# Designing a minibinder for an archaeal longin domain

An exposed strand edge needs backbone hydrogen bonds, the greasy side chains around it need cover, and nearby charges need water or a partner. That is the chemical problem facing an 83-residue minibinder at this site on an archaeal longin domain-containing protein. All structures and binding effects here are computational predictions, with no experimental measurements behind them.

Target: MLKELEKHLQFVDISNEDMSIFEWKPPRSFKSFLLDLNIVKKNKANDVFFHIDKGNMKIVHIRKNNLIYTIGSDKSVQFQILEALLEKIDEEFHDMYDIEVIFSYGNTTSAIFKAFKQEIERIIEEFPTSDLIKKVDVHCRVCKTILPLYIKKSIMKEALSFPIPIVYNHKGHALVCYIDQDFVVRGVELVNITG

Starting binder: MKKIKINEIREKGEYKIDVFILILQDGDNFTTLIIMALTEDGKGVIVSVRFPSKNATEKKVLEIIKELRDYMEELAIEAYKSN

A model of the two together, with the target as the first chain:
């Protein structure tokens, strides 16, 4: 799964309130993916990842520093991987561009950010060897199998206490996985529709 | 950990949609919101969000649920129609 990650990613979008300022799609993509940025823009929460599981597609977005970062993949890519990718994309985007200065001069177009395509491709290519992800085994009681859960290492810096809950969507149902500071699974809970 | 469960049945046009909402409050650490919107055939959309608990006031959580609910209903109906 981490190998050939580019084949599973479907798009990356960076937007401000007015327009998409950068868009990437994988080479040889023949699919048109319509991202309804109006719904993403309605969410005003900053610095919070939103996970959307549409069954055949996963979307993660975050509003940060007056930009909206969105990444989409097929169902095979886990949310923690998508979060880690967006974190790296945000870091590299601000390393390459002084966003506050660029927008202060007005008349911003997507052409300004055209060179970022090469950086996205490098981020994706290098991601499997980047040491940003920890893999752990989780037992799913619905599927009666052991499944790999991928956890971004940066989540440990976000937590004030342990264990932390991580949502893992699999085959149309959701698990809440409780992970301690040593990446040990302390519990797994099925999200129930009826109580 | 505090758990709050909400289950609703909503009607949108000719469709009935089960909406399940789970709020997990892990003390001062994180609050996790999970929303599932499912049509009668069990297909649909799952949305989840993890907030710092200090930013997860009742008003803020309810605003996010309201904003996402309509979007999730549209997506669940689209998934049903694709069968």

Each mutant is compared with the parent sequence, the best design so far. Mutated positions always belong to the binder.

## M to R at position 1, N to S at 29, L to F at 75

Terminal M1 touches target Y178, strand residue N29 hydrogen-bonds to target L160 and S161, and helical L75 grazes target I52 and K54. What does replacing all three do?

Prediction: The rank holds steady. R1 pairs with target E189 and F75 gains packing, while S29 keeps only a bond to target S161. Gains and losses may cancel.

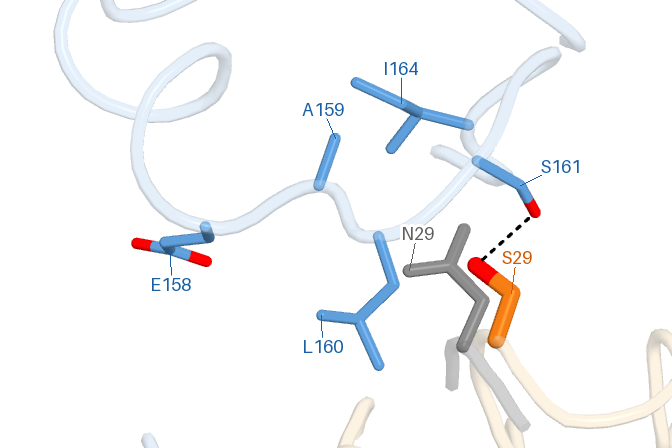
N to S at position 29 (old side chain gray, new orange) beside target L160 and S161 (blue). The close-ups each come from a single predicted structure, whose polar contacts are dashed; a bond that most other predictions lack is treated as absent in the text.

## L to G at position 22, I to V at 34, S to E at 48

These strand residues contact target V191, V167 and H51, respectively. How do two truncations and a new charge fare?

Prediction: Together they are neutral. G22 loses its packing and V34 shifts to target I193, but E48 keeps the backbone bond and covers target H51 and V167, perhaps compensating.

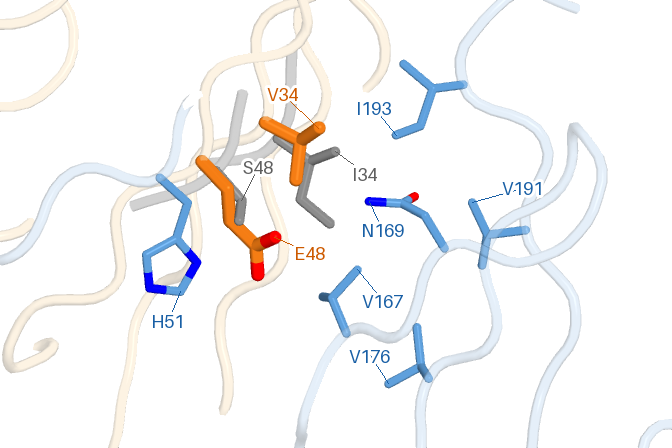
S to E at position 48 and I to V at 34, with target H51, V167 and I193.

## F to M at position 30

Strand residue F30 rests against target E158, A159 and I164. Does its ring matter?

Prediction: The mutant ranks about the same. Methionine reaches the same partners, so a flexible hydrophobe apparently suffices.

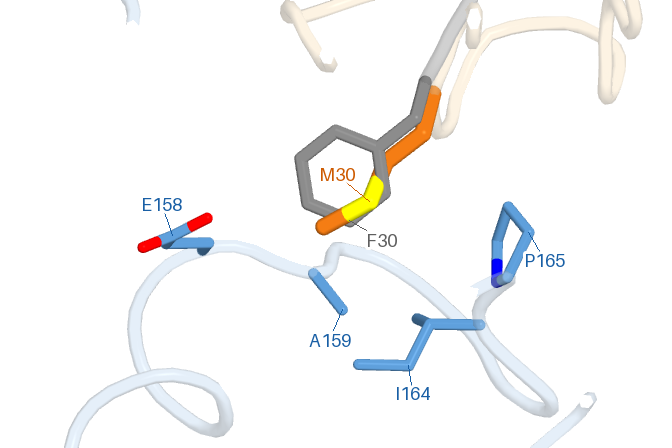
F to M at position 30, with target E158, A159 and I164.

## E to K at position 11

E11, on the first strand, has no lasting target contact. What does reversing its charge do?

Prediction: Expected affinity hardly changes, probably because lysine finds no partner either.

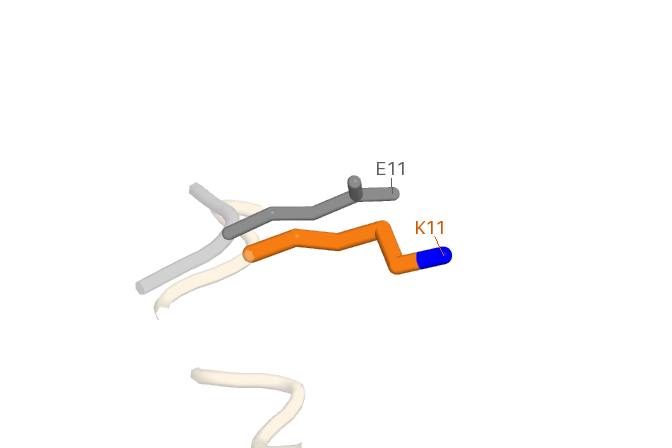
E to K at position 11, with no target residue nearby.

## F to R at position 20, D to E at 26, V to F at 45

In the binder's sheet, F20 covers target I193, D26 skims the target around P165, and V45 grazes target I52 and D53. What follows from changing them together?

Prediction: The mutant ranks far lower. E26 and F45 gain packing, but R20 only brushes target I193, and binder V47 loses target I52. Charge beside a hydrophobic patch or crowding by F45 could be responsible.

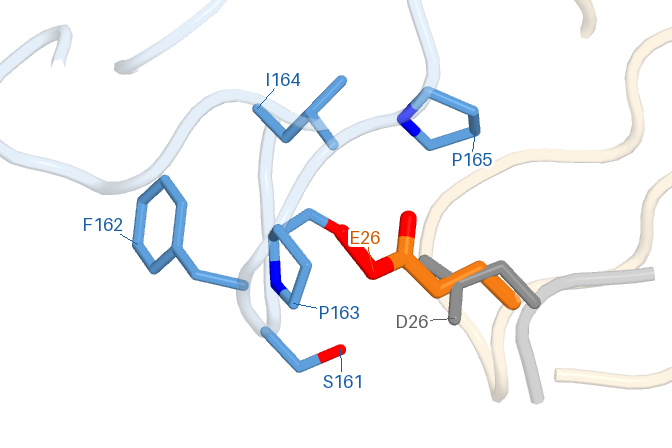
D to E at position 26, with target S161, P163 and P165.

## M to I at position 1, V to Y at 49, Y to F at 71

M1 meets target Y178, strand residue V49 contacts target V48 and F50, and helical Y71 touches target I39. How does this combination compare?

Prediction: It is computed to be unfavorable. The old contacts survive and new ones appear, including a hydrogen bond from Y49 to target N43, so contacts do not explain the drop.

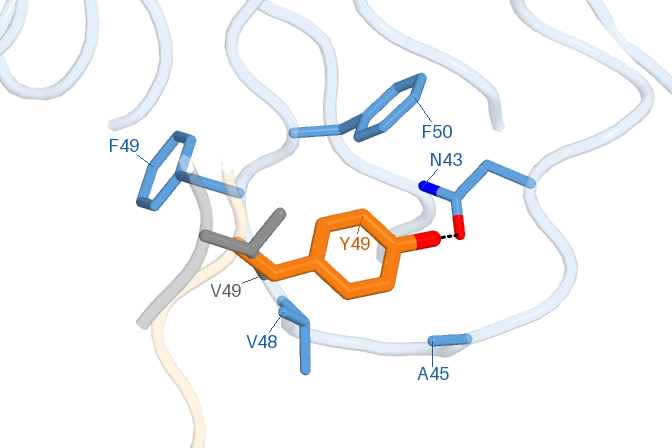
V to Y at position 49, with target N43, V48 and F50.

## L to K at position 22

L22 lies against target V191. What happens with a positive charge here?

Prediction: The rank barely moves. K22 keeps that contact, pairs with target E189 and bonds to the backbone of target L190. The cost of shedding water may offset these gains.

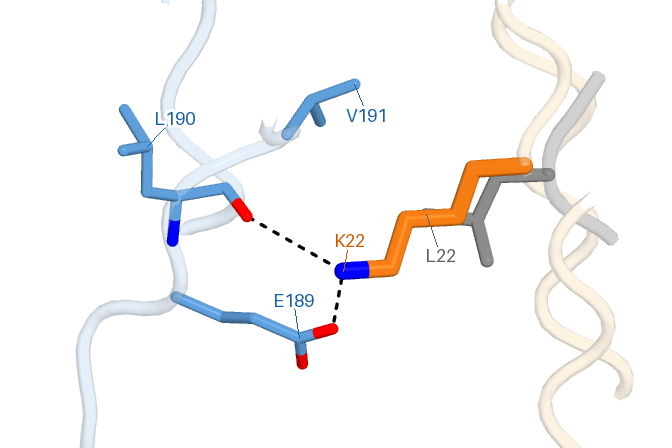
L to K at position 22, with target E189, L190 and V191.

## F to V at position 20

F20 covers target I193. Does size matter here?

Prediction: The mutation is neutral. Valine still reaches I193, suggesting that a smaller hydrophobe is enough.

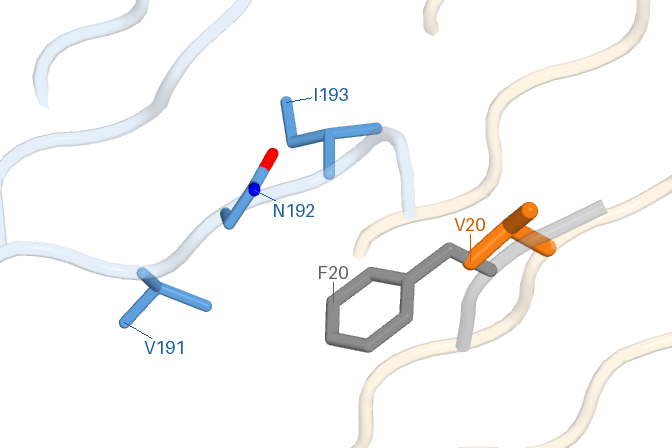
F to V at position 20, with target V191 and I193.

## N to H at position 7, V to A at 45, I to V at 46

Strand residues N7 and V45 only brush the target, while I46 shares a backbone hydrogen bond with target D53. How do their replacements fare?

Prediction: The mutant roughly ties the parent sequence. H7 and A45 make little or no contact, and V46 keeps the backbone bond, which likely tolerates a shorter side chain.

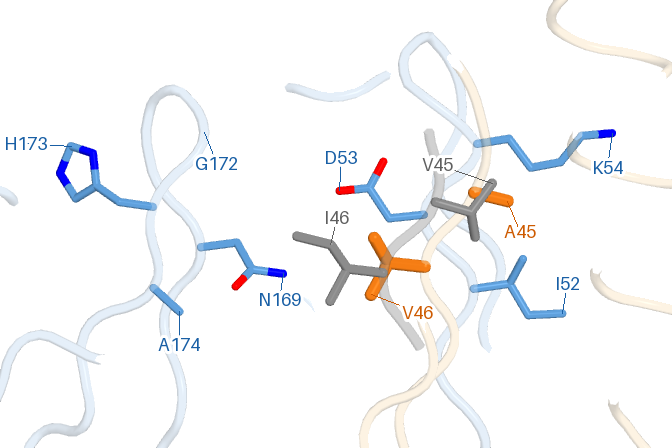
I to V at position 46 and V to A at 45, with target I52, D53 and N169.

## I to A at position 34, V to W at 47, E to Q at 67

Strand residues I34 and V47 contact target V167 and I52, respectively, and helical E67 skims the target around N43. What does redistributing bulk and removing a charge do?

Prediction: The set is expected to reduce affinity. W47 retains target I52 and Q67 stays peripheral, but A34 loses target V167, and binder L24 and M36 also lose packing. A poorer sheet fit is plausible, though no mutation is isolated.

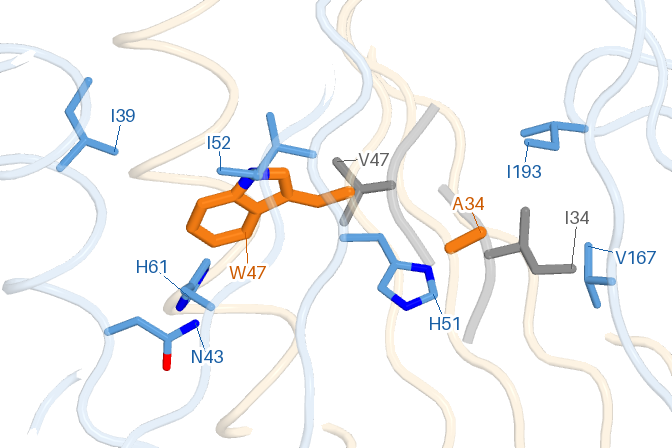
V to W at position 47 and I to A at 34, with target I52, V167 and I193.

## D to N at position 28

Loop residue D28 grazes target L160. Does its charge count?

Prediction: The rank is essentially unchanged. Asparagine makes the same glancing contact, probably too slight to matter.

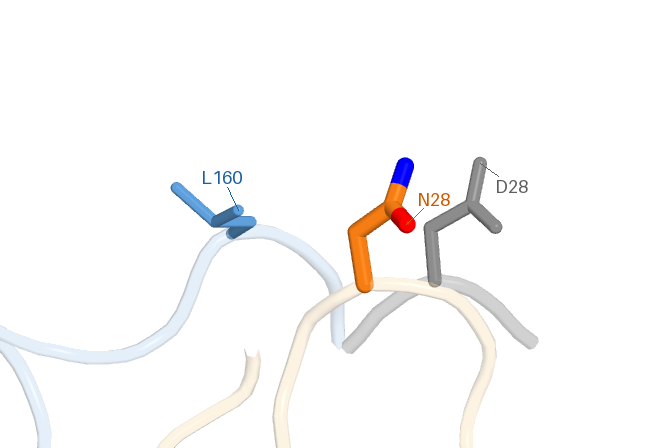
D to N at position 28, with target L160.

## M to I at position 1

M1 rests on target Y178. What does isoleucine do alone?

Prediction: It is computed to be neutral and keeps that contact. The earlier drop involving this mutation therefore more likely comes from position 49 or 71.

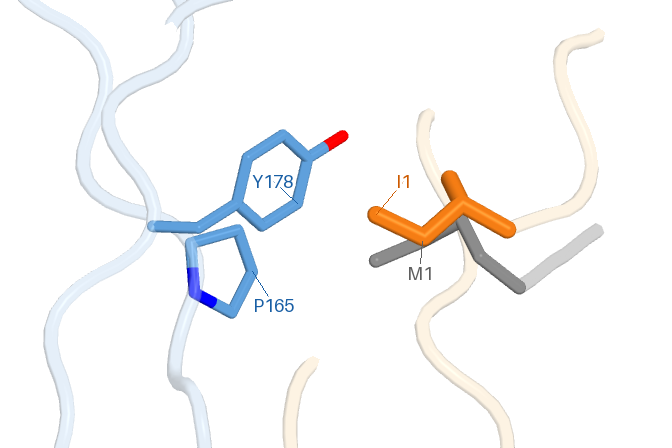
M to I at position 1, with target P165 and Y178.

## M to Q at position 36

M36, on the third strand, leans on target I193. How does a polar side chain of similar length fare?

Prediction: The mutant ranks higher and becomes the parent sequence. Q36 only brushes the target, but binder L22 now reaches target I193, F20 reaches target T194, and K5 bonds to the backbone of target N192. Other contacts disappear, so a better-seated sheet is only a tentative explanation.

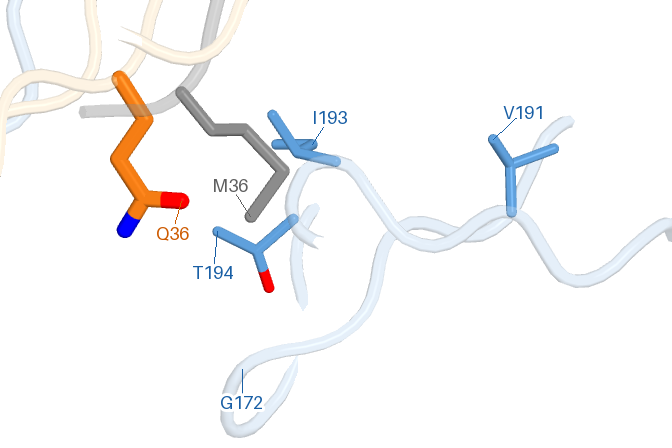
M to Q at position 36, with target I193 and T194.

## T to V at position 39, R to Y at 50, S to A at 53

Strand residues T39 and S53 lack stable target contacts. R50, on the fourth strand, touches target I155 and pairs with target E83 and E158, but sits near the target's positive K152. What does changing all three do?

Prediction: This mutant ranks far higher, and all three mutations carry forward. The binder shifts, with Y50 against target I164 and P165, A53 grazing target L160, K5 pairing with target E189, and V39 still out of contact. Trading charge repulsion for aromatic packing may help, but tyrosine is not tested alone.

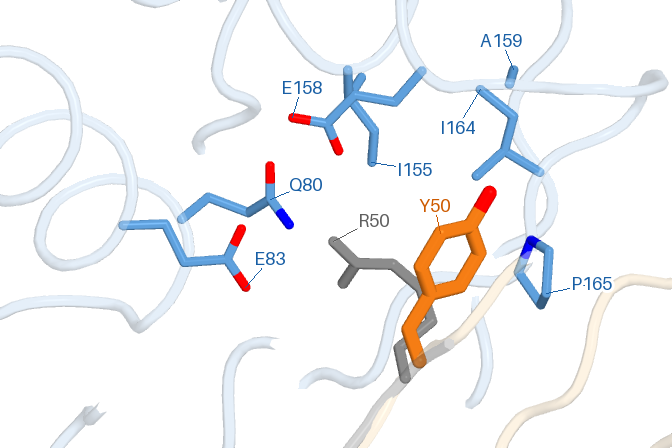
R to Y at position 50, with target E83, E158, I164 and P165.

## K to R at position 5, F to Y at 51, E to D at 78

In the sheet, K5 pairs with target E189 and F51 touches target V48. Helical E78 contacts target L35 and I39, near the target's negative D36. Do conservative swaps register?

Prediction: Expected affinity stays about level. R5 and Y51 keep their partners and D78 still faces D36. Similar chemistry may explain the tie, although binder K3 loses its polar contacts.

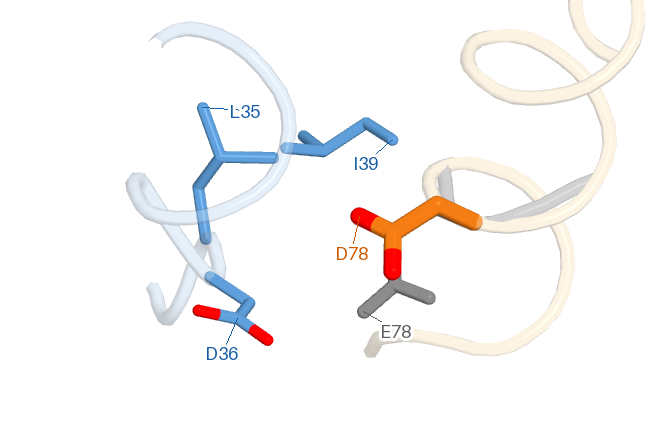
E to D at position 78, with target L35, D36 and I39.

## L to D at position 22

L22 now lies against target P165 and Y178. What does a negative charge do here?

Prediction: The rank is much the same. D22 hydrogen-bonds to target Y178 while binder L33 picks up target P165, possibly replacing the lost packing.

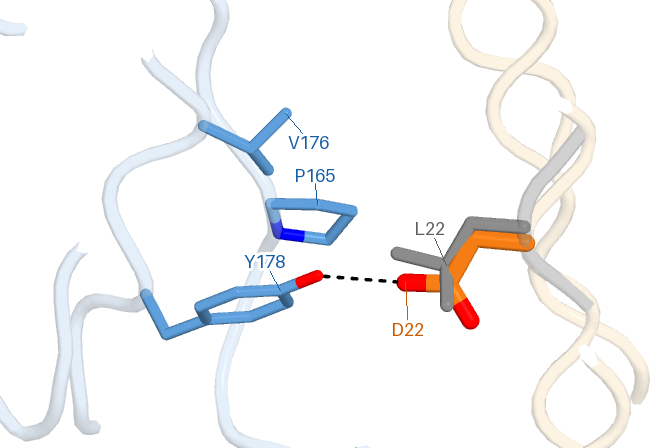
L to D at position 22, with target P165, V176 and Y178.

## What this target wants

The best design ranks far above the start, carrying M to Q at position 36, T to V at 39, R to Y at 50 and S to A at 53.

Final binder: MKKIKINEIREKGEYKIDVFILILQDGDNFTTLIIQALVEDGKGVIVSVYFPAKNATEKKVLEIIKELRDYMEELAIEAYKSN

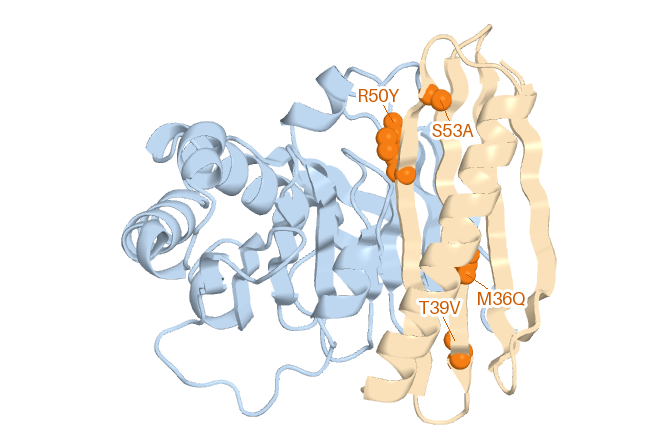
The final complex, with the target pale blue, the binder pale orange and mutated side chains as orange spheres.

The predictions favor a strand whose backbone, at binder positions 46 and 48, pairs with target D53 and H51. Hydrophobes flank it: compact V47 on target I52, V49 on target V48 and F50, and aromatic Y50 on target I164 and P165. The binder's helix covers target F50 with L68, Y71, M72 and L75, while its positive K3 and K5 meet target E189.

Glutamine is preferred to methionine at binder position 36. Positions 20 and 30 accept other hydrophobes, and 22 tolerates either charge. The combinations to avoid put large aromatics at 45, 47 or 49, although each includes other suspects, such as arginine at 20, alanine at 34 or phenylalanine at 71. Extra contacts alone do not reliably raise predicted affinity.